Reading a minibinder interface one swap at a time

The starting design is a 75-residue minibinder with three helices, all of which touch its target, an Actinomycetes protein of the haloacid dehalogenase superfamily (subfamily IA, variant 3). The structures and binding effects described here may look plausible, but all are computed and none is measured.

Target sequence: MSGTPRGSGGLRAVLFDMDGTLVETEQYWGEAMFELAASLGGRMSAEARAATVGSSMRRSMGILHADLGLVRSEEQLRADAAWVEDRTAQLLASGISWSPGARELLVAVREAGLRTALVTTTPRRLADIVLTTVRGDLGDDPFDVTVCGDEVPARKPDPAPYLQAMAALGVEAQECVVIEDSDAGVTAGLAAGAAVLGVPTVQEIPPAAGLVLRDGLVEVDVAALAAVLSEGSSTGVWA

Starting binder sequence: MTKAEKKRAYREFFKAVLQRAHEAREAMGPQDDPSEEEVALDAAVVKALREKREELGLTPDEQLEVILNFIMGRP

Backbone model:
Amino acid sequence: MSGTPRGSGGLRAVLFDMDGTLVETEQYWGEAMFELAASLGGRMSAEARAATVGSSMRRSMGILHADLGLVRSEEQLRADAAWVEDRTAQLLASGISWSPGARELLVAVREAGLRTALVTTTPRRLADIVLTTVRGDLGDDPFDVTVCGDEVPARKPDPAPYLQAMAALGVEAQECVVIEDSDAGVTAGLAAGAAVLGVPTVQEIPPAAGLVLRDGLVEVDVAALAAVLSEGSSTGVWA
Amino acid sequence: MTKAEKKRAYREFFKAVLQRAHEAREAMGPQDDPSEEEVALDAAVVKALREKREELGLTPDEQLEVILNFIMGRP
Repeated sequence: MSGTPRGSGGLRAVLFDMDGTLVETEQYWGEAMFELAASLGGRMSAEARAATVGSSMRRSMGILHADLGLVRSEEQLRADAAWVEDRTAQLLASGISWSPGARELLVAVREAGLRTALVTTTPRRLADIVLTTVRGDLGDDPFDVTVCGDEVPARKPDPAPYLQAMAALGVEAQECVVIEDSDAGVTAGLAAGAAVLGVPTVQEIPPAAGLVLRDGLVEVDVAALAAVLSEGSSTGVWA
Repeated sequence: MTKAEKKRAYREFFKAVLQRAHEAREAMGPQDDPSEEEVALDAAVVKALREKREELGLTPDEQLEVILNFIMGRP
């Protein structure tokens, strides 16, 4: 029997951001950067660490190098970035921690028969390490579709990652709730035409049409997601 | 100021600086390579965060604790 959505009116799919929404991974990027700094003969300051939050890898390496007083070539920058990525992969393989309420919600969404996608800016290689640990913890694969940052024509805030996930799931935007913690991710979900549940962590996210804000995922259930769809729908009005 | 009050003051300052920096970067648009303007913004953020820590008399370990708690959604 195919999975028919339950208890949700028009809700058929939930599309989850990964970092800061389902799992807490930012600390591992930071640890890898502190270790890189030590290997380069210095010590990354906490303020430089803070400045890298939400930044691309390239920008983060620039911040780190400036903090250490180093001038490094493009080749050295690429090698440093690769090192941080490899070290982060090792740390992620040792374990991950769920964002509060995230495990319970993902299970509830699956048990309700809803379609699920993971949509992340994280490259496939690192995302698969997180997914392996998630699958081990749950005893099942909780995602029908996964879309990673190196697999899209444009990254968040462009809607492409979420549009790609919706197409792969075979659902319309008005049947979806996107769950996001970042301004860029919220923008991407709204631009894709989905209702968005925003659970901001580091960035403040301004109110917008189609957006419902919560402090986190604790006590969020399928009925709450259906309510987000009703309040936040910016697409398709029948009748 | 007590240590707890200093940490709370630092947390509020940190939130404000990060929010302003985010808004400034959004105004610049997407970039693959850092511009001179973006590099200057990053340096200003790092400088502001360091100076506030020194003003409040927090240790680097205390500063890092506040930052990590904020990043991880902890009080």

The binder's second and third helices meet over a target helix running through A46, E47, A50 and A51. Its first helix reaches target D183 and E204, while the following loop and the start of helix 2 face target R58 and R59. At the end of helix 3, binder F70, I71 and M72 lie against target V202, V53, E26 and Q27. Each candidate is made from the working design, the best version so far, and compared with it.

With L49->E, in binder helix 2, predicted affinity is lower. The leucine rests against target E47 and A50, whereas glutamate keeps only E47. Losing a nonpolar contact and bringing like charges together probably both count against it, even though binder I71 picks up target V202. The leucine stays.

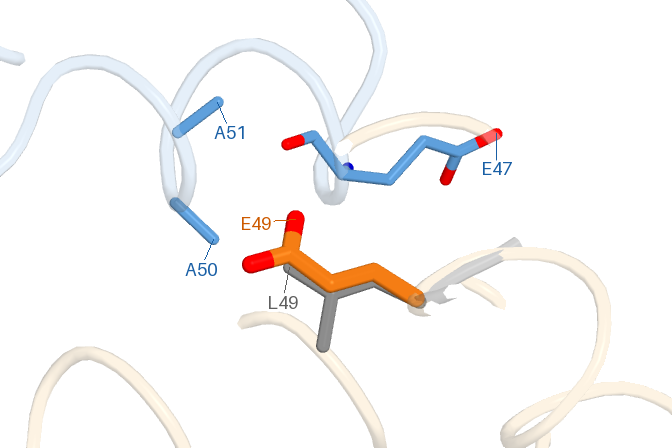
L49->E near target E47, A50 and A51, with the old side chain in gray, the new one in orange and target residues in blue. Each close-up shows one of several predicted models, with close polar atoms joined by dashes; the text counts only contacts that most of the models share.

The swap I71->Y, in helix 3, is predicted to bind far more weakly and is dropped. Isoleucine sits against target E26 and V53, and tyrosine keeps both while extending to V202. Touching more of the target need not mean fitting it better, and the ring may be too bulky for this site.

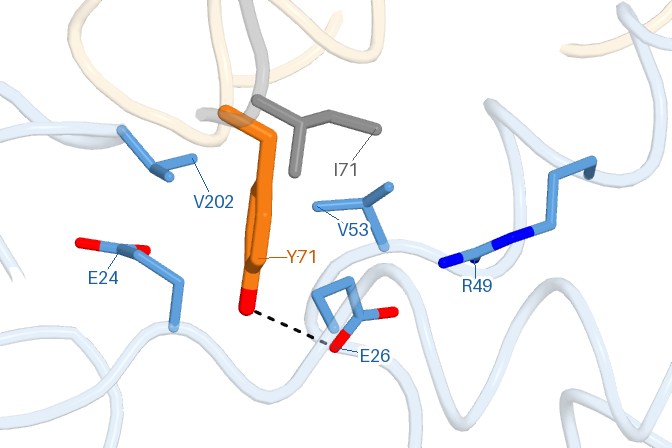
I71->Y among target E24, E26, R49, V53 and V202.

One turn back along that helix, I67->V is favored by the calculation and enters the working design. Both side chains are branched and nonpolar, and both contact target A50. Valine is one carbon smaller, but the unchanged contact does not reveal why it does better.

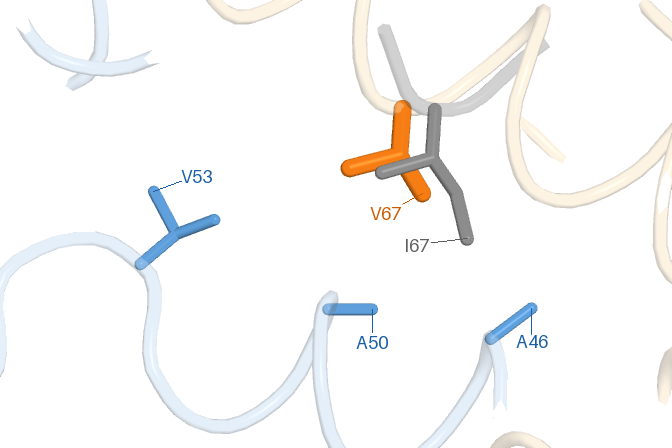
I67->V beside target A46, A50 and V53.

The next candidate carries E26->K + D33->P, and computed binding goes up. In helix 1, the binder's glutamate has no stable partner on the target, while the lysine forms a salt bridge with target D183. In the loop, proline gives up the aspartate's salt bridge to target R58 and only grazes that residue. The new charge pair could be responsible, as could a stiffer loop, but this candidate cannot separate them. Both swaps are carried forward.

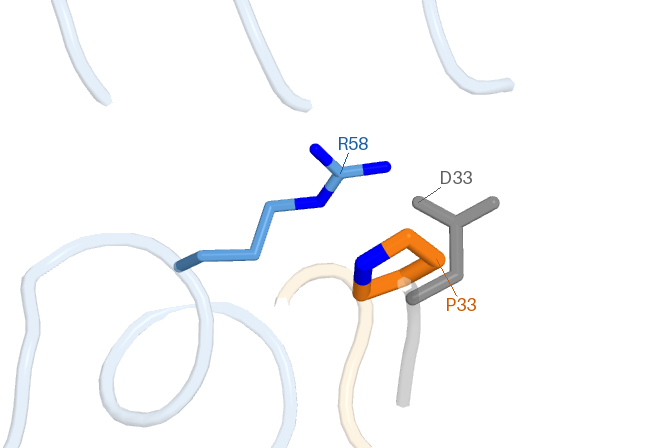
D33->P next to target R58.

D42->P, in helix 2, is inferior by the score. In the working design, the aspartate lies against target R59 and I63 and forms a salt bridge with the arginine. Proline touches the same residues but has no charge, and it lacks the backbone amide hydrogen that helices use for hydrogen bonding. Either could explain the drop, and D42 is retained.

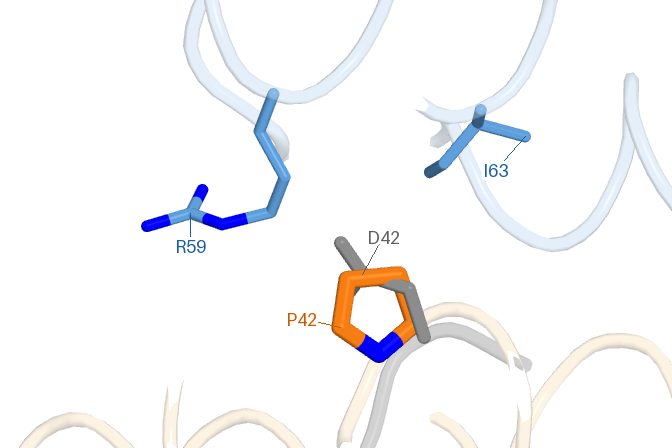
D42->P facing target R59 and I63.

Back in the loop, P33->N leaves predicted affinity about the same. Asparagine, like proline, only brushes target R58, and binder D42 no longer nestles against target R59. The working design keeps P33, although the tie suggests that proline's rigidity is not essential here.

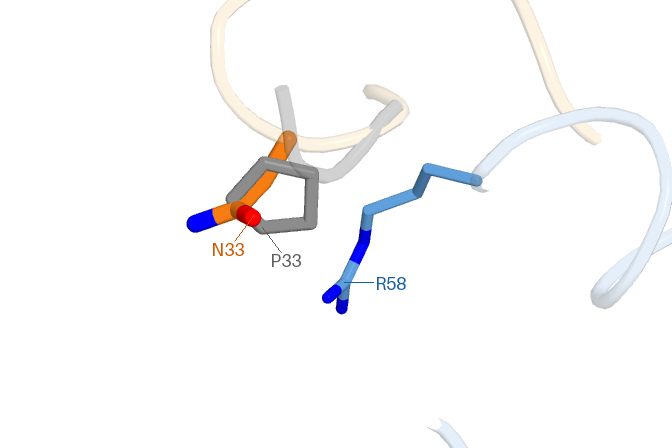
P33->N alongside target R58.

Computed binding also holds level with R53->L, in helix 2. The arginine makes a salt bridge with target E47, a residue that leucine hardly reaches. This charge pair seems to add little, as often happens with salt bridges exposed to water. The swap is not adopted.

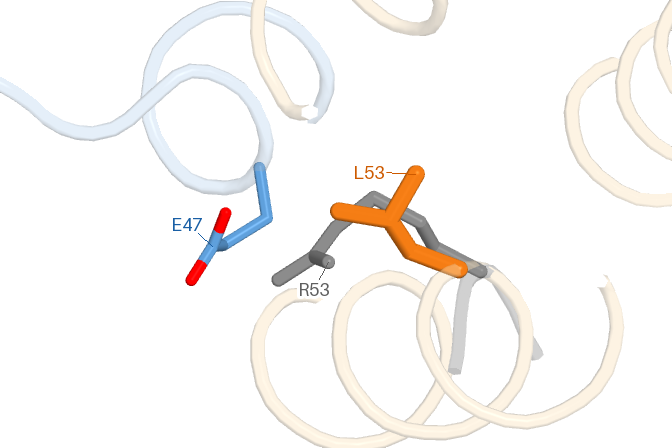
R53->L near target E47.

In helix 3, I71->W is strongly disfavored by the calculation. Tryptophan keeps the isoleucine's contacts with target E26 and V53 and adds G54 and V202. Elsewhere, binder V46 gains target A48, and binder L18 loses target V53. Taken with the tyrosine result, this suggests that a large aromatic ring cannot settle here without disturbing the fit. I71 remains.

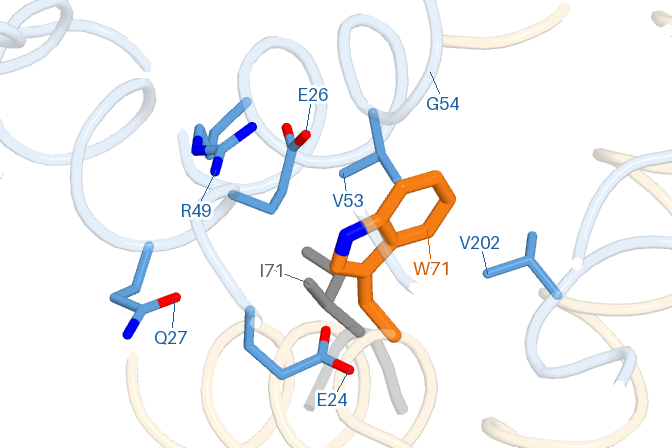
I71->W surrounded by target E24, E26, Q27, R49, V53, G54 and V202.

The candidate with V67->M is about equal by the score, so valine stays. The longer, flexible methionine touches target A46 as well as A50, while the contacts of binder L18 with target V53 and binder Q63 with target E47 disappear. These changes may offset one another. Since methionine is tolerated, valine's advantage over isoleucine is unlikely to be a matter of size alone.

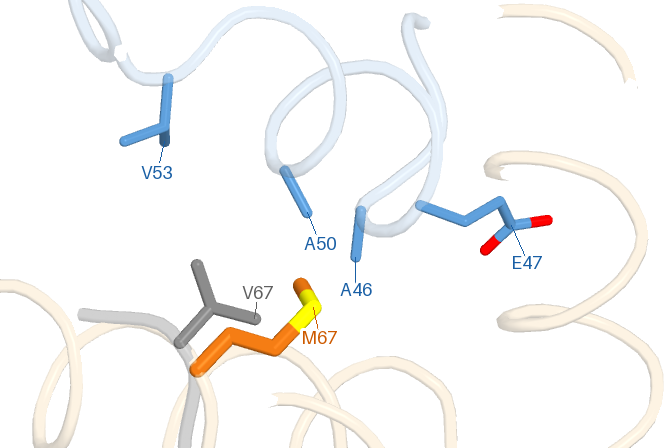
V67->M with target A46, E47, A50 and V53.

With V46->Q, in helix 2, computed binding goes down sharply. Valine leans on target E47, and glutamine spreads onto A48 and A51 as well, while binder Q63 loses its contact with target E47. A polar amide pays a price for leaving water, and alanine side chains offer no hydrogen bonds in return, which may be the difficulty. The swap is discarded.

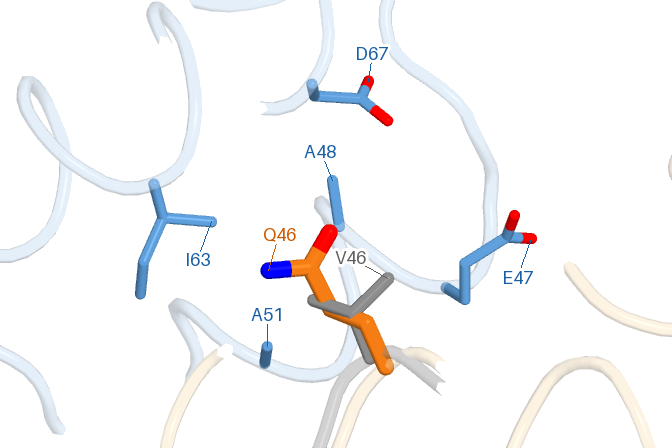
V46->Q amid target E47, A48, A51, I63 and D67.

At the same position, V46->H gives much lower predicted affinity. Histidine touches target E47, A48 and D67 and forms a hydrogen bond with D67, while binder Q63 again parts from target E47. Both replacements are larger and more polar than valine, so the site appears to prefer a compact nonpolar group even when a hydrogen bond is available. The working design keeps V46.

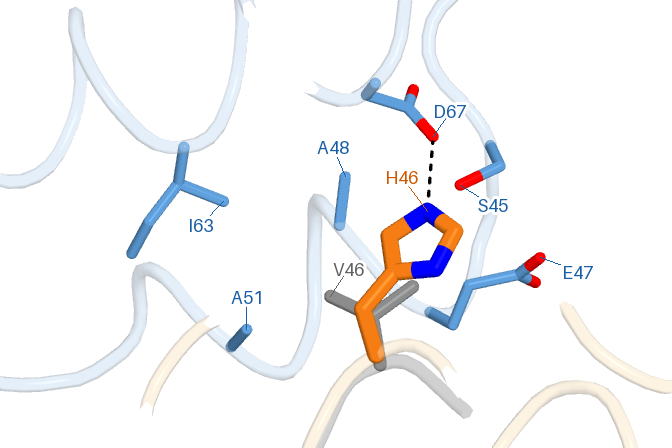
V46->H with target S45, E47, A48, A51, I63 and D67.

The candidate carrying F14->L, in helix 1, is predicted to bind more tightly and becomes the working design. Phenylalanine presses on target A50, which leucine only skims, but the surrounding contacts shift. Binder L18 moves from target V53 to A50, binder K15 reaches target E204, and binder V67 gains target A46. Meanwhile, binder Q63 and L64 lose their respective contacts with target E47 and F34. The benefit may come from the smaller side chain letting its neighbors settle differently.

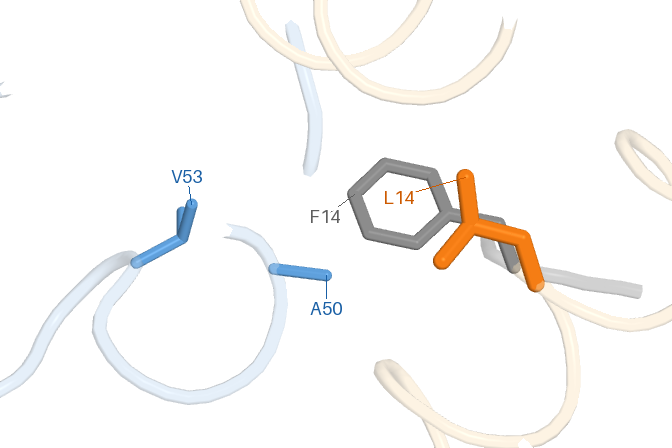
F14->L close to target A50 and V53.

L68->E, in helix 3, makes no appreciable difference to computed binding. Leucine has only a glancing contact with target R49, whereas glutamate forms a salt bridge with it, and binder L64 regains target F34. The attraction may do no more than repay the cost of taking the charges partly out of water. L68 is kept.

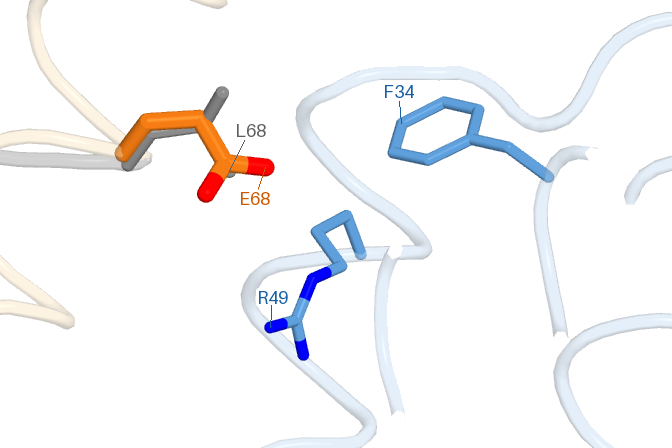
L68->E near target F34 and R49.

The calculation is similarly indifferent to I71->V + M72->R, at the end of helix 3, and neither is carried forward. Valine preserves the contacts that isoleucine now makes with target E26, R49 and V53. Arginine stays against target Q27 and turns methionine's contact with target E24 into a salt bridge. The result fits a preference for branched aliphatic residues at binder position 71, although one swap could be masking the effect of the other.

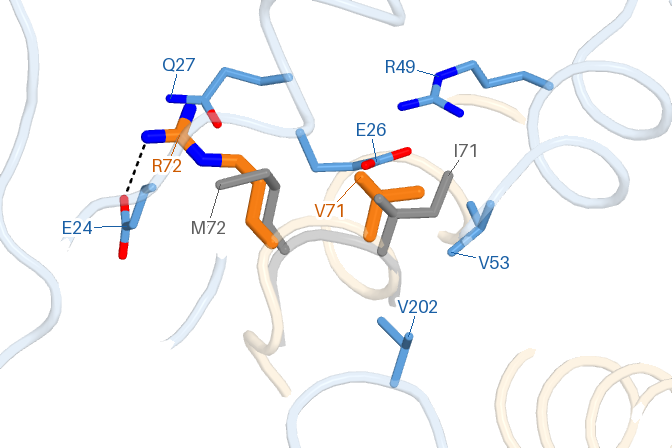
I71->V + M72->R against target E24, E26, Q27, R49, V53 and V202.

R25->Y + V67->A, in helices 1 and 3, is far inferior by the score and is set aside. Tyrosine keeps the arginine's contact with target R59 without placing a positive charge beside it. Alanine holds on to target A50 but loses A46. Around them, binder L18, P34 and I71 lose target A50, R59 and R49 respectively, while binder E38, V46 and Q63 gain target R59, A48 and E47. Alanine may be too small to fill its site, or tyrosine may fit poorly, but neither is tested alone.

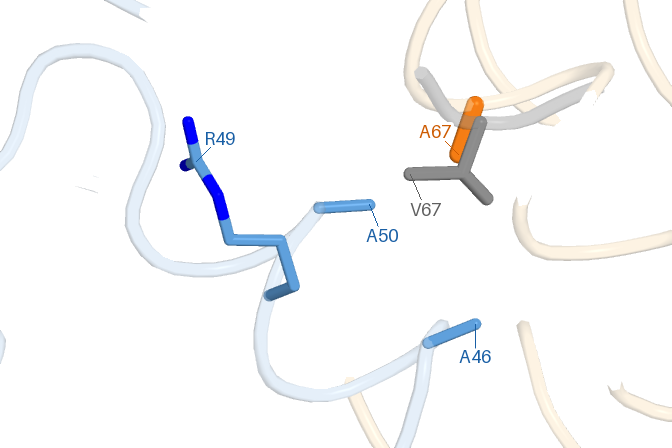
V67->A opposite target A46, R49 and A50.

Predicted affinity is lower with K26->H + D42->P, so the working design stands. In helix 1, histidine loses the lysine's salt bridge to target D183 and finds no lasting partner. In helix 2, proline again touches target R59 and I63 without the aspartate's charge pairing. Binder E38 now pairs with R59, but binder R25 and P34 leave that arginine, and binder M72 leaves target E24. Because D42->P is unfavorable by itself, the histidine's share of the loss is unknown.

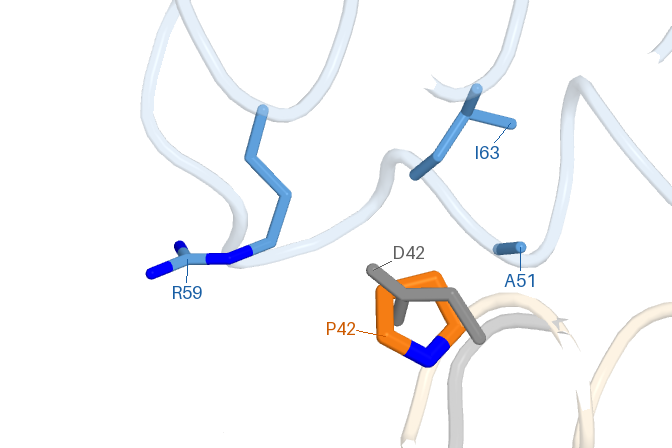
D42->P with target A51, R59 and I63.

The best design of the series combines F14->L + E26->K + D33->P + I67->V. It is predicted to bind far more tightly than the start, and its interface is modelled with confidence.

Final binder sequence: MTKAEKKRAYREFLKAVLQRAHEARKAMGPQDPPSEEEVALDAAVVKALREKREELGLTPDEQLEVVLNFIMGRP

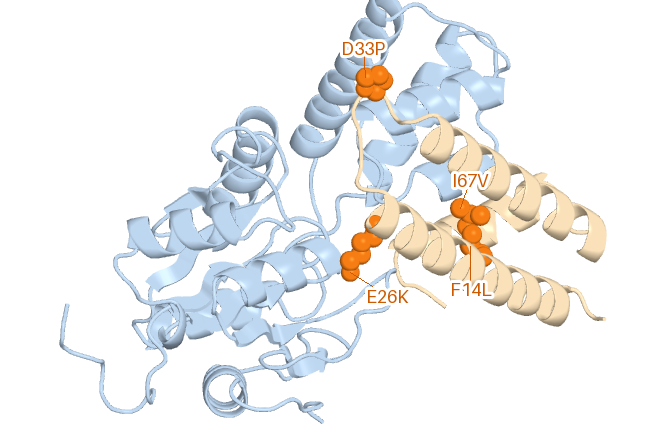
The whole final complex, with the target in pale blue, the binder in pale orange and the side chains that differ from the start as orange spheres.

Against this target, the predictions favor modestly sized nonpolar side chains over the stretch from target A46 to V53. Binder V46, L49, V67 and I71 carry that patch, with V45 and L18 alongside, and leucine is preferred to phenylalanine at binder position 14. Position 67 does better with valine than isoleucine and also accepts methionine. Around the patch, the favored design pairs binder D42 with target R59, binder H22 and K26 with target D183, and binder K15 and Q19 with target E204, though of these only D42 is tested alone. Salt bridges from binder positions 53 and 68 make little computed difference, and position 33 takes proline or asparagine about equally well.

The predictions argue most strongly against large aromatic rings at binder position 71 and larger polar residues at 46, and they also disfavor glutamate at 49 and proline at 42. Tyrosine at 25 together with alanine at 67 is another choice to avoid. Several of the most disfavored swaps touch more of the target than the residues they replace, so a side chain's shape and polarity are a better guide here than its reach.